Interviewer: The target is a TerB family tellurite resistance protein from Cytophagales, with this sequence: MIEAFKSLNPDEVKIMMEAPVWVTILIASADHKIDKEELDEALSMIHLREKTGRFVLREYYHEVDQTFKKDLEAAVASLPDDEQKAGEMVLSHLKKINDVLPKLDRKFAIQFYDAMQDFSMKVAKANGGFLGWFRINYDEKQVVDLPMINDPEKI

The starting design is a minibinder of 92 residues: QEEREELEEEIREYEKRVMKLAEEIIEKAKEKKGAKSKHILIIVDEFVDSFEDNFEDFLNDEDDDGSPEDILEFFKKLPKILQELLKELRNQ

Here is the predicted structure of the unmutated complex.
């Protein structure tokens, strides 16, 4: 069990554990599927962060690395075919993080958010992604900055 | 104070080795074309960012990971990880 999540219930832990899964899908190609290259890139980053990431986040990434591939494949399979509805589902999952962040140690929450933004940007560099419909919804905002998640430094 | 300065100097030696290995990987990856080269460059970028973040945390005394020996052991492992990546590139 992740020490940072000791005060969370199982549903809240699941929300946090799945965060990089839904970020990957948010940024992935617009064909409603993640291709093997995109999956391999995301997996490699998660694995690397478990080994080399900032101290506060290493235990988190260690646990995420154990389940990320399976959870990503399951999440992709759960997406509706309709592009608008798929995007709404992704946003819904990411927005749940906002209910959990206030319950976390502030140092962890700040570093977690920074790490998710950086992860998002690096996944975006790897592919052209699923960004088109999110940009329309956010009036030209970059979805890679994860505007649907509250910045814990500003709370 | 003297112990942290000695630790910083040792970590800077691993930084030199990490940066040299990263440069070699980048050069080797540029000789290849396509998605695999791009993937490798993204991974190296992440590794270098991770090193810099950890080193900055150490310099600012924001790291909660415990003893000086544990901190040094973490940084000591980093060149080895890059060496394995470079070997994988050469085997392609």
């Amino acid at each position: 069990m992740i020490e940072a999540f000791k005060s969370l219930n199982p549903d809240e832990v699941k929300i946090m554990m799945e965060a990089p899964v839904w970020v990957t899908i948010l940024i992935a190609s617009a064909d409603h599927k993640i291709d093997k290259e995109e999956l391999d890139e995301a997996l490699s980053m998660i694995h690397l962060r478990e080994k080399t990431g900032r101290f506060v986040l290493r235990e988190y990434y260690h646990e995420v690395d154990q389940t990320f591939k399976k959870d990503l494949e399951a999440a992709v399979a759960s997406l509706p075919d309709d592009e608008q509805k798929a995007g709404e589902m992704v946003l819904s999952h990411l927005k749940k993080i906002n209910d959990v962040l206030p319950k976390l140690d502030r140092k962890f929450a700040i570093q977690f958010y920074d790490a998710m933004q950086d992860f998002s940007m690096k996944v975006a560099k790897a592919n052209g992604g699923f960004l088109g419909w999110f940009r329309i919804n956010y009036d030209e905002k970059q979805v890679v900055d994860l505007p649907m998640i509250n910045d814990p430094e500003k709370i | 104070q003297e112990e942290r300065e000695e630790l910083e100097e040792e970590i800077r030696e691993y930084e030199k080795r990490v940066m040299k290995l990263a440069e070699e990987i980048i050069e080797k990856a540029k000789e290849k074309k396509g998605a695999k080269s791009k993937h490798i460059l993204i991974i190296v970028d992440e590794f270098v960012d991770s090193f810099e973040d950890n080193f900055e945390d150490f310099l600012n005394d924001e790291d909660d990971d415990g003893s000086p020996e544990d901190i040094l052991e973490f940084f000591k492992k980093l060149p080895k990880i890059l060496q394995e990546l470079l070997k994988e590139l050469r085997n392609q």

Where does it sit on the target?

Designer: The structures here are modelled, so every effect on binding is a prediction, not a measurement. The binder's second helix lies across a mostly helical site. Binder H39, I43 and F47 follow the target from E41 through S44 and L48 to T52, while binder E46, D49 and D57 pair with basic target residues among R49, R54 and K122. From the binder's third helix, F74 and L78 rest against target T52.

Interviewer: What happens with H39L/E46D/F74Y?

Designer: Computed binding goes down sharply. Originally, binder H39 hydrogen-bonds to target S44, binder E46 forms salt bridges with target R49 and K122, and binder F74 lies against target T52 and R58. The variant has no reliable placement, so its contacts cannot single out a cause.

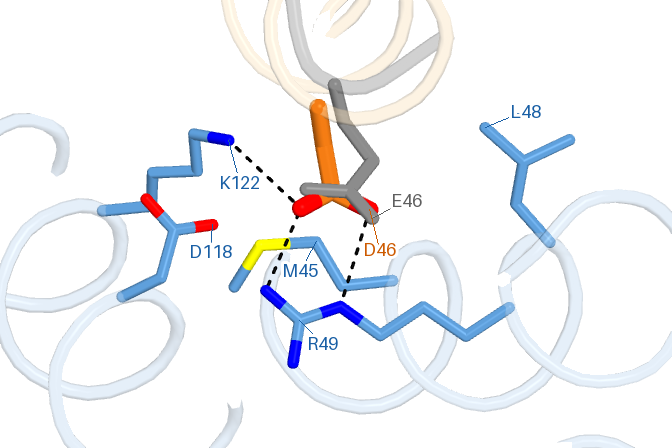
Binder edit E46D is shown with the old side chain gray, the new one orange, and target residues including R49, D118 and K122 blue. The close-ups each come from a single predicted structure, whose polar contacts are dashed; the text follows the consensus of the predictions, so the two can differ.

Interviewer: And E46D alone?

Designer: Computed binding goes up, making this the best design so far. Aspartate, in the binder's second helix, keeps the salt bridges to target R49 and K122, still touches L48, and now rests against K122. It remains near the target's acidic D118. The same charge on a shorter side chain probably fits this spot better.

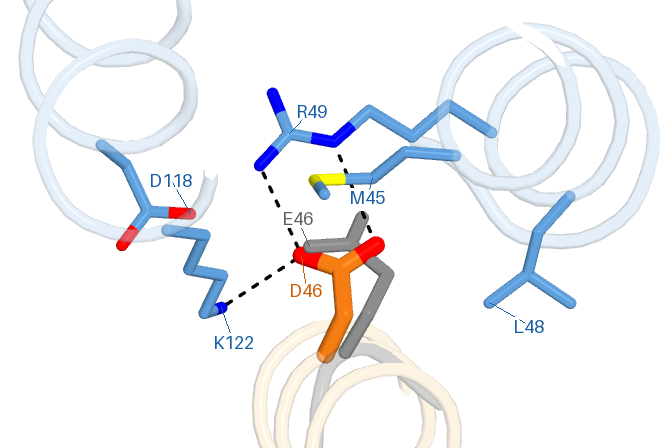
Binder edit E46D appears among target M45, L48, R49, D118 and K122.

Interviewer: With E46D carried forward, what does G66I do?

Designer: It sends computed binding far down. The glycine, in a binder loop, has no lasting target contact, whereas isoleucine reaches target F55. Elsewhere, binder I81 loses target K51. The loop may need glycine's backbone freedom more than it needs a hydrophobic contact.

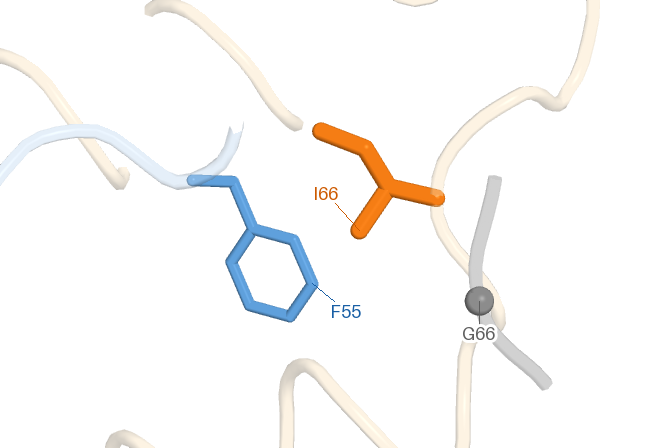
Binder edit G66I is shown near target F55, with the old binder overlaid on the new pose.

Interviewer: How about L41F/D53G/F74Y?

Designer: Computed binding goes down steeply. Beforehand, binder L41 is off the interface, D53 leans on target R54, and binder F74 meets target T52 and R58. Afterward there is no dependable docked arrangement. Glycine could destabilize the second helix, but this step does not isolate it.

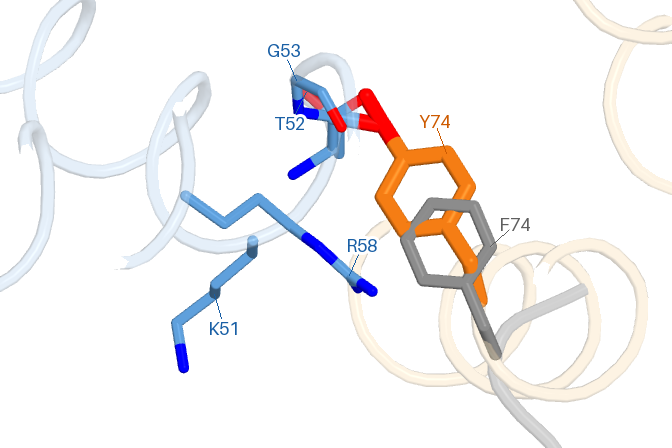
Binder edit F74Y is drawn with target K51, T52, G53 and R58.

Interviewer: What comes of D45E/F47I/N54F/F74Y?

Designer: Again computed binding goes a long way down, and the binder's position becomes uncertain. Binder D45 only grazes the target, but F47 covers target L48 and T52, and binder N54 hydrogen-bonds to target R58 and the backbone of T52 and G53. A phenylalanine side chain cannot make those bonds, which is one possible cost among several.

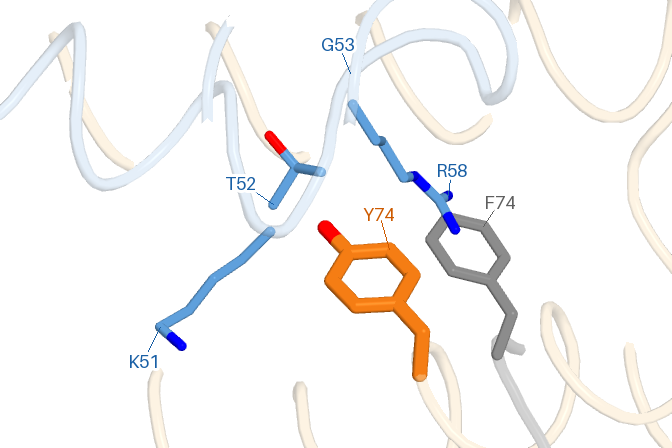
Target K51, T52, G53 and R58 surround binder edit F74Y.

Interviewer: What does S50N do?

Designer: Computed binding goes down by a wide margin. Serine on the second helix sits against target T52, while asparagine meets G53 instead. Binder N54 loses its hydrogen bonds to target T52 and R58, and binder D46 leaves target L48. In this setting, the larger residue seems to disturb its neighbours more than new contacts elsewhere can repay.

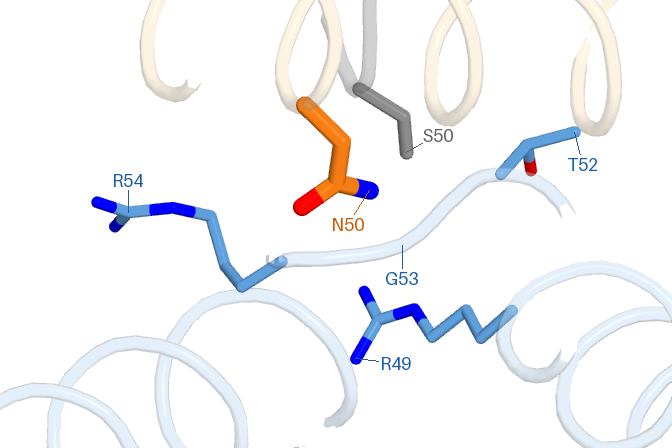
Binder edit S50N is shown beside target R49, T52, G53 and R54.

Interviewer: And K38M/S50D/N54L/F74Y?

Designer: That takes computed binding far down, leaving no trustworthy model of the complex. Binder K38 only brushes target K125 and A126, but the other replaced residues all meet target T52. Changing them together, including removing the amide of binder N54, may spoil the fit there.

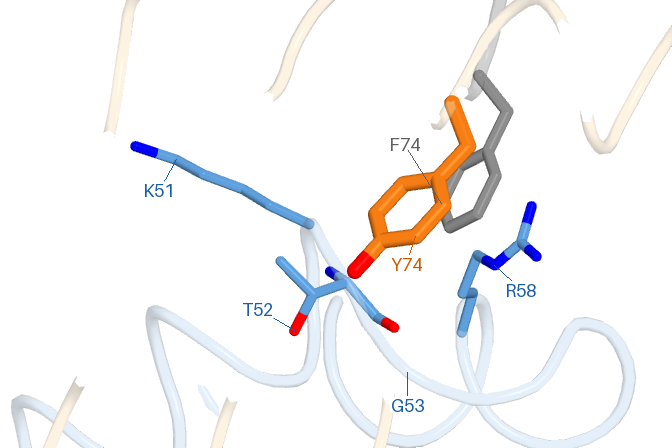
Binder edit F74Y appears near target T52 and R58, with the variant overlaid on the earlier design's pose.

Interviewer: What about A35N/F47L/D49E/D53S?

Designer: Computed binding goes down heavily, and the binder shifts. Its residue 35 loses a faint contact with target E37, and its residue 47 keeps target T52 but loses L48. Binder E49 preserves the salt bridge to target K122, and binder S53 gains a hydrogen bond to target Q111. Meanwhile, binder H39 and I43 both leave target S44, so the shift may matter more than any one side chain.

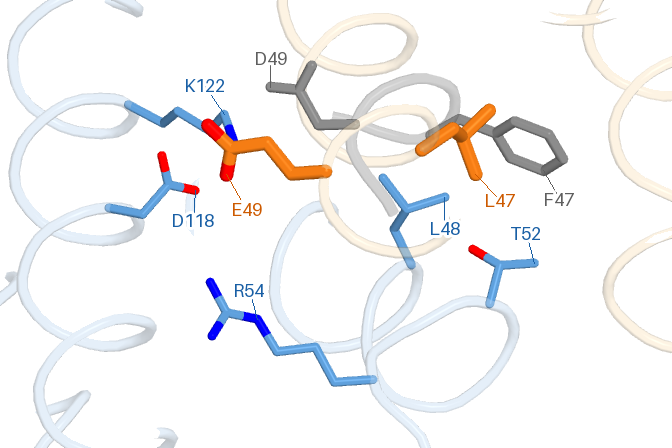
Binder edits D49E/F47L are drawn with target L48, T52, R54, D118 and K122.

Interviewer: How does A35R/D45E/F74Y fare?

Designer: Computed binding is sharply down, with no convincing placement. Binder A35 and D45 make only glancing contacts beforehand, whereas F74 is seated on target T52 and R58. Every variant so far that fails to dock clearly contains F74Y. That casts suspicion on the added hydroxyl in these surroundings, though the edit never comes alone.

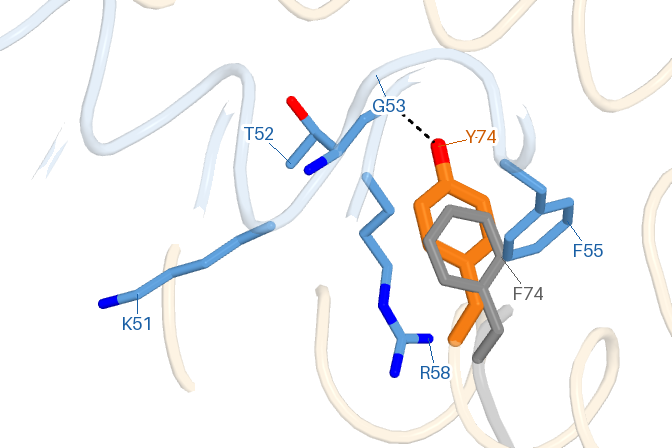
Binder edit F74Y is seen with target K51, T52, G53, F55 and R58.

Interviewer: What happens with A35R/I43M/S50N?

Designer: Computed binding goes up, and these edits join E46D in the best design so far. Where alanine only skims target E37, binder R35, at the start of the second helix, lies along E37 and E41 and forms a salt bridge with E41. Binder M43 keeps target S44 and trades M45 for L48. Binder N50 again meets target G53.

Arginine suits that acidic patch, and flexible methionine may cover target L48 as binder D46 leaves it. Either could explain why S50N is now tolerated, but the gain belongs to the combination.

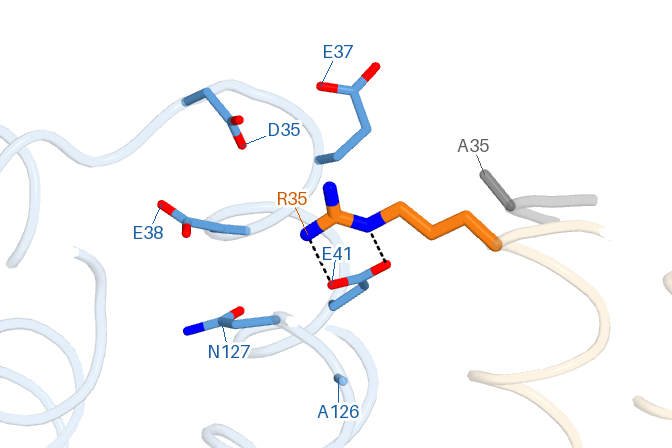
Binder edit A35R is shown with target residues including E37, E38 and E41.

Interviewer: On that design, what does D63N change?

Designer: Computed binding stays about level, and the edit is not kept. The aspartate, in a binder loop, has no stable partner on the target, and asparagine only brushes target F55. This charge seems to matter little.

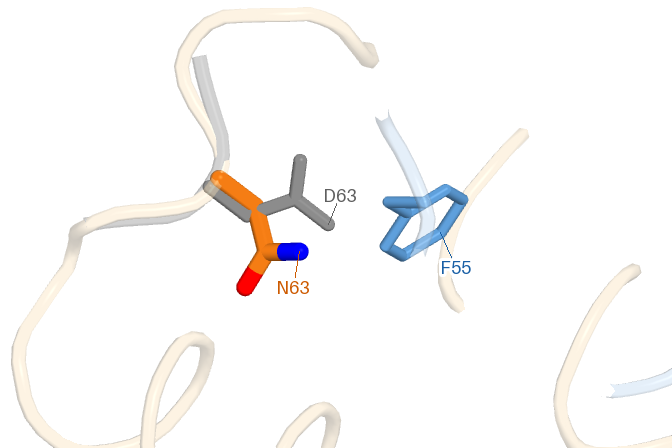
Binder edit D63N appears beside target F55.

Interviewer: And D53E?

Designer: There is no real change in computed binding, so binder D53 stays. Both acids lie against target R54 and form a salt bridge with it. The long arginine can presumably accommodate either length.

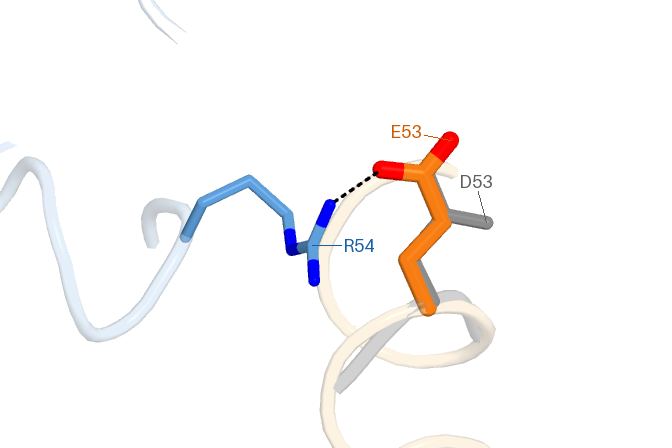
Binder edit D53E is drawn with target R54.

Interviewer: What is the result of D49Y?

Designer: Computed binding goes down. Binder D49, on the second helix, pairs with target K122 despite lying near D118. Tyrosine touches target D118 and R54 and hydrogen-bonds to R54, but gives up the salt bridge. Binder H39 also loses a hydrogen bond to the backbone of target E41. The charge pair appears to be worth more than the ring's contacts.

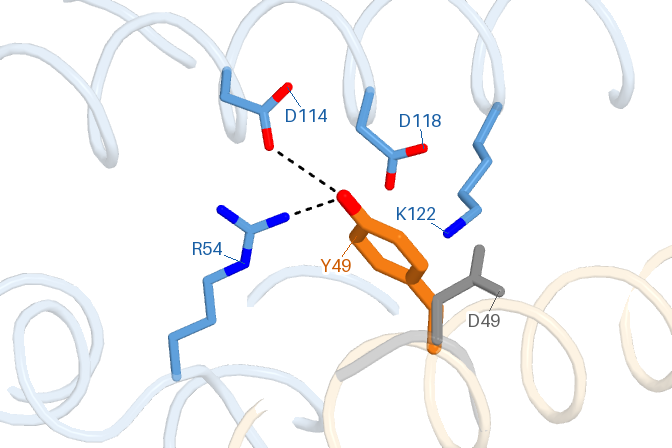
Binder edit D49Y is shown among target R54, D114, D118 and K122.

Interviewer: How about D46Y?

Designer: Computed binding goes down drastically. Binder D46 nestles against target M45, R49 and K122, pairing with both basic residues, while the tyrosine variant cannot be placed reliably. A bulky neutral ring probably suits neither the space nor the charge.

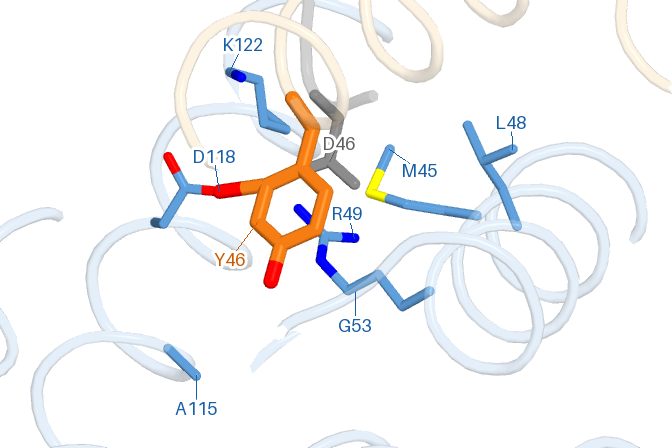
Binder edit D46Y appears with target residues including M45, R49, D118 and K122.

Interviewer: What follows from R35N/F74E/L78D?

Designer: This step brings computed binding down. Binder N35 loses arginine's hold on target E37 and E41. On the binder's third helix, E74 leaves target T52 for F55 and forms a salt bridge with R58, while binder D78 still touches target T52. The lost pairing with E41 and the cost of putting acids in formerly hydrophobic positions are both plausible causes.

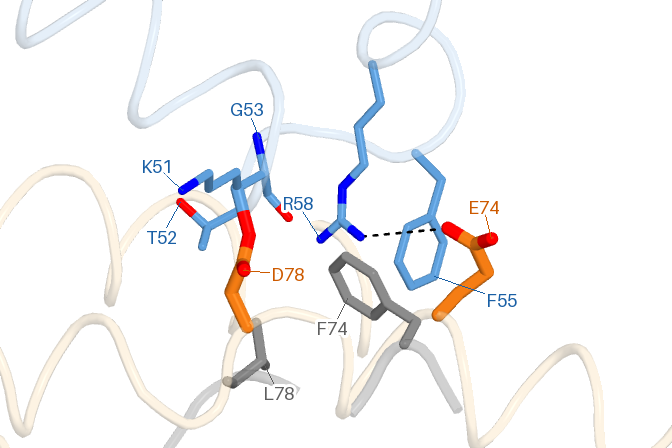
Binder edits F74E/L78D are drawn near target K51, T52, F55 and R58.

Interviewer: And I81Y?

Designer: Computed binding holds roughly steady, and the edit is left behind. Either side chain reaches from the third helix to target K51 and T52, although binder F47 loses target L48 in the variant. There seems to be room for a ring, with no net benefit.

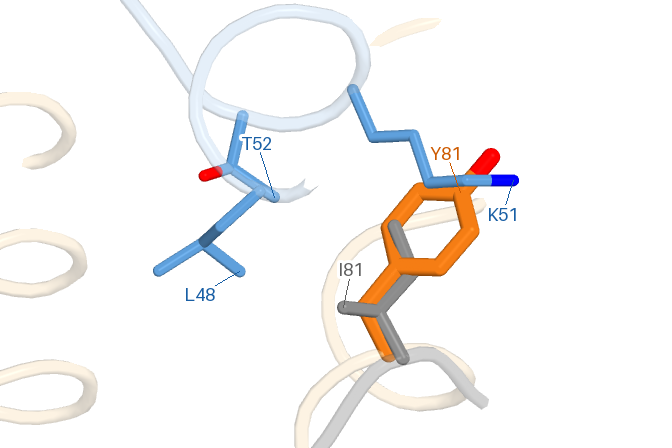
Binder edit I81Y is shown beside target L48, K51 and T52.

Interviewer: What does L41F/F74Y/L78A do?

Designer: It leaves computed binding about where it is, so the best design so far stands. Binder residue 41 remains off the interface. Binder Y74 touches target T52 and F55 and hydrogen-bonds to the T52 backbone, while binder A78 no longer reaches T52. So tyrosine can fit at 74. The smaller neighbour may make room, though the design also differs elsewhere from the earlier F74Y variants.

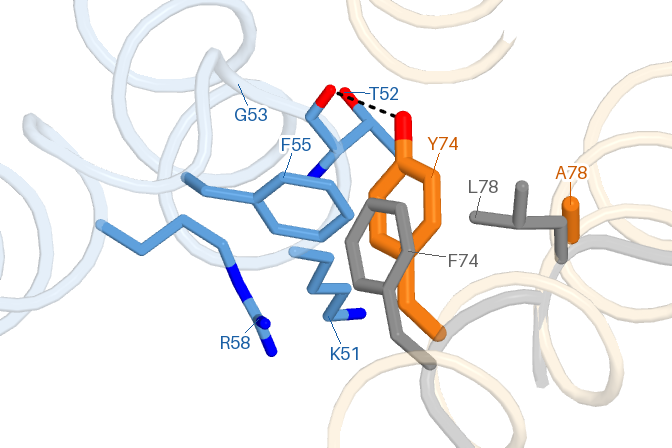
Binder edits F74Y/L78A appear with target K51, T52, G53, F55 and R58.

Interviewer: How does G34T/H39L/F47L/E62P fare?

Designer: Computed binding goes up, and these edits are kept. Binder L39 still rests on target E41, without histidine's hydrogen bond, and binder L47 keeps target T52 but loses L48. In the binder's loops, residue 34 stays clear of the target, and P62 gives up a backbone hydrogen bond to target K107. Binder K38 gains one to the backbone of target G129.

These contacts, mostly losses, do not explain the gain. Threonine and proline might stiffen the loops, but no edit is isolated.

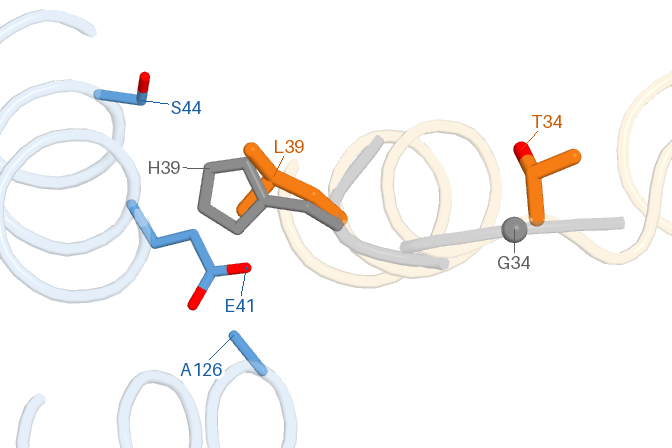
Binder edits H39L/G34T are shown with target E41, S44 and A126.

Interviewer: Which design is best overall?

Designer: The one carrying G34T/A35R/H39L/I43M/E46D/F47L/S50N/E62P, whose computed binding is far above that of the start: QEEREELEEEIREYEKRVMKLAEEIIEKAKEKKTRKSKLILIMVDDLVDNFEDNFEDFLNDPDDDGSPEDILEFFKKLPKILQELLKELRNQ

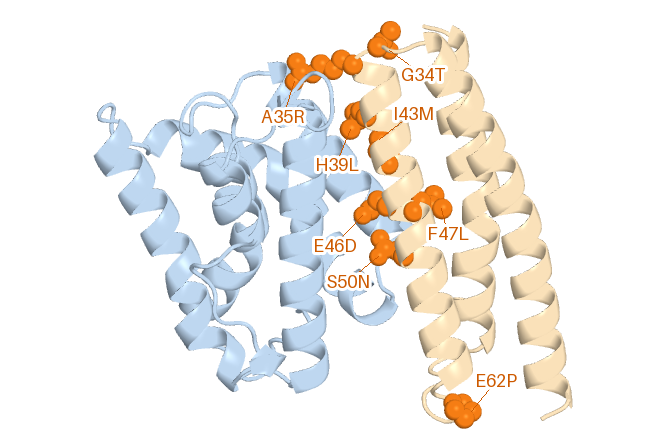
The whole final complex shows the target in pale blue and the binder in pale orange, with side chains that differ from the start as orange spheres.

Interviewer: What does this target want from a binder?

Designer: The predictions favor a helix that matches the charges along the site. The clearest preference is a short acid at binder position 46, between target R49 and K122. Acids at binder 45 and 49 also pair with K122, and those at 53 and 57 with target R54, with either length serving at 53. Arginine at binder 35 complements target E37 and E41, though its support comes from combined edits.

The favored design also lays hydrophobic binder residues L39, I42, M43 and L47 along the target's helices, with binder F74, L78 and I81 around target K51 and T52. Binder N54 supplies hydrogen bonds to the backbone of target G53 and F55.

The predictions disfavor tyrosine in place of the acids at binder 46 and 49, and isoleucine in place of the loop glycine at 66. S50N and F74Y call for caution, since each is tolerated only in particular company.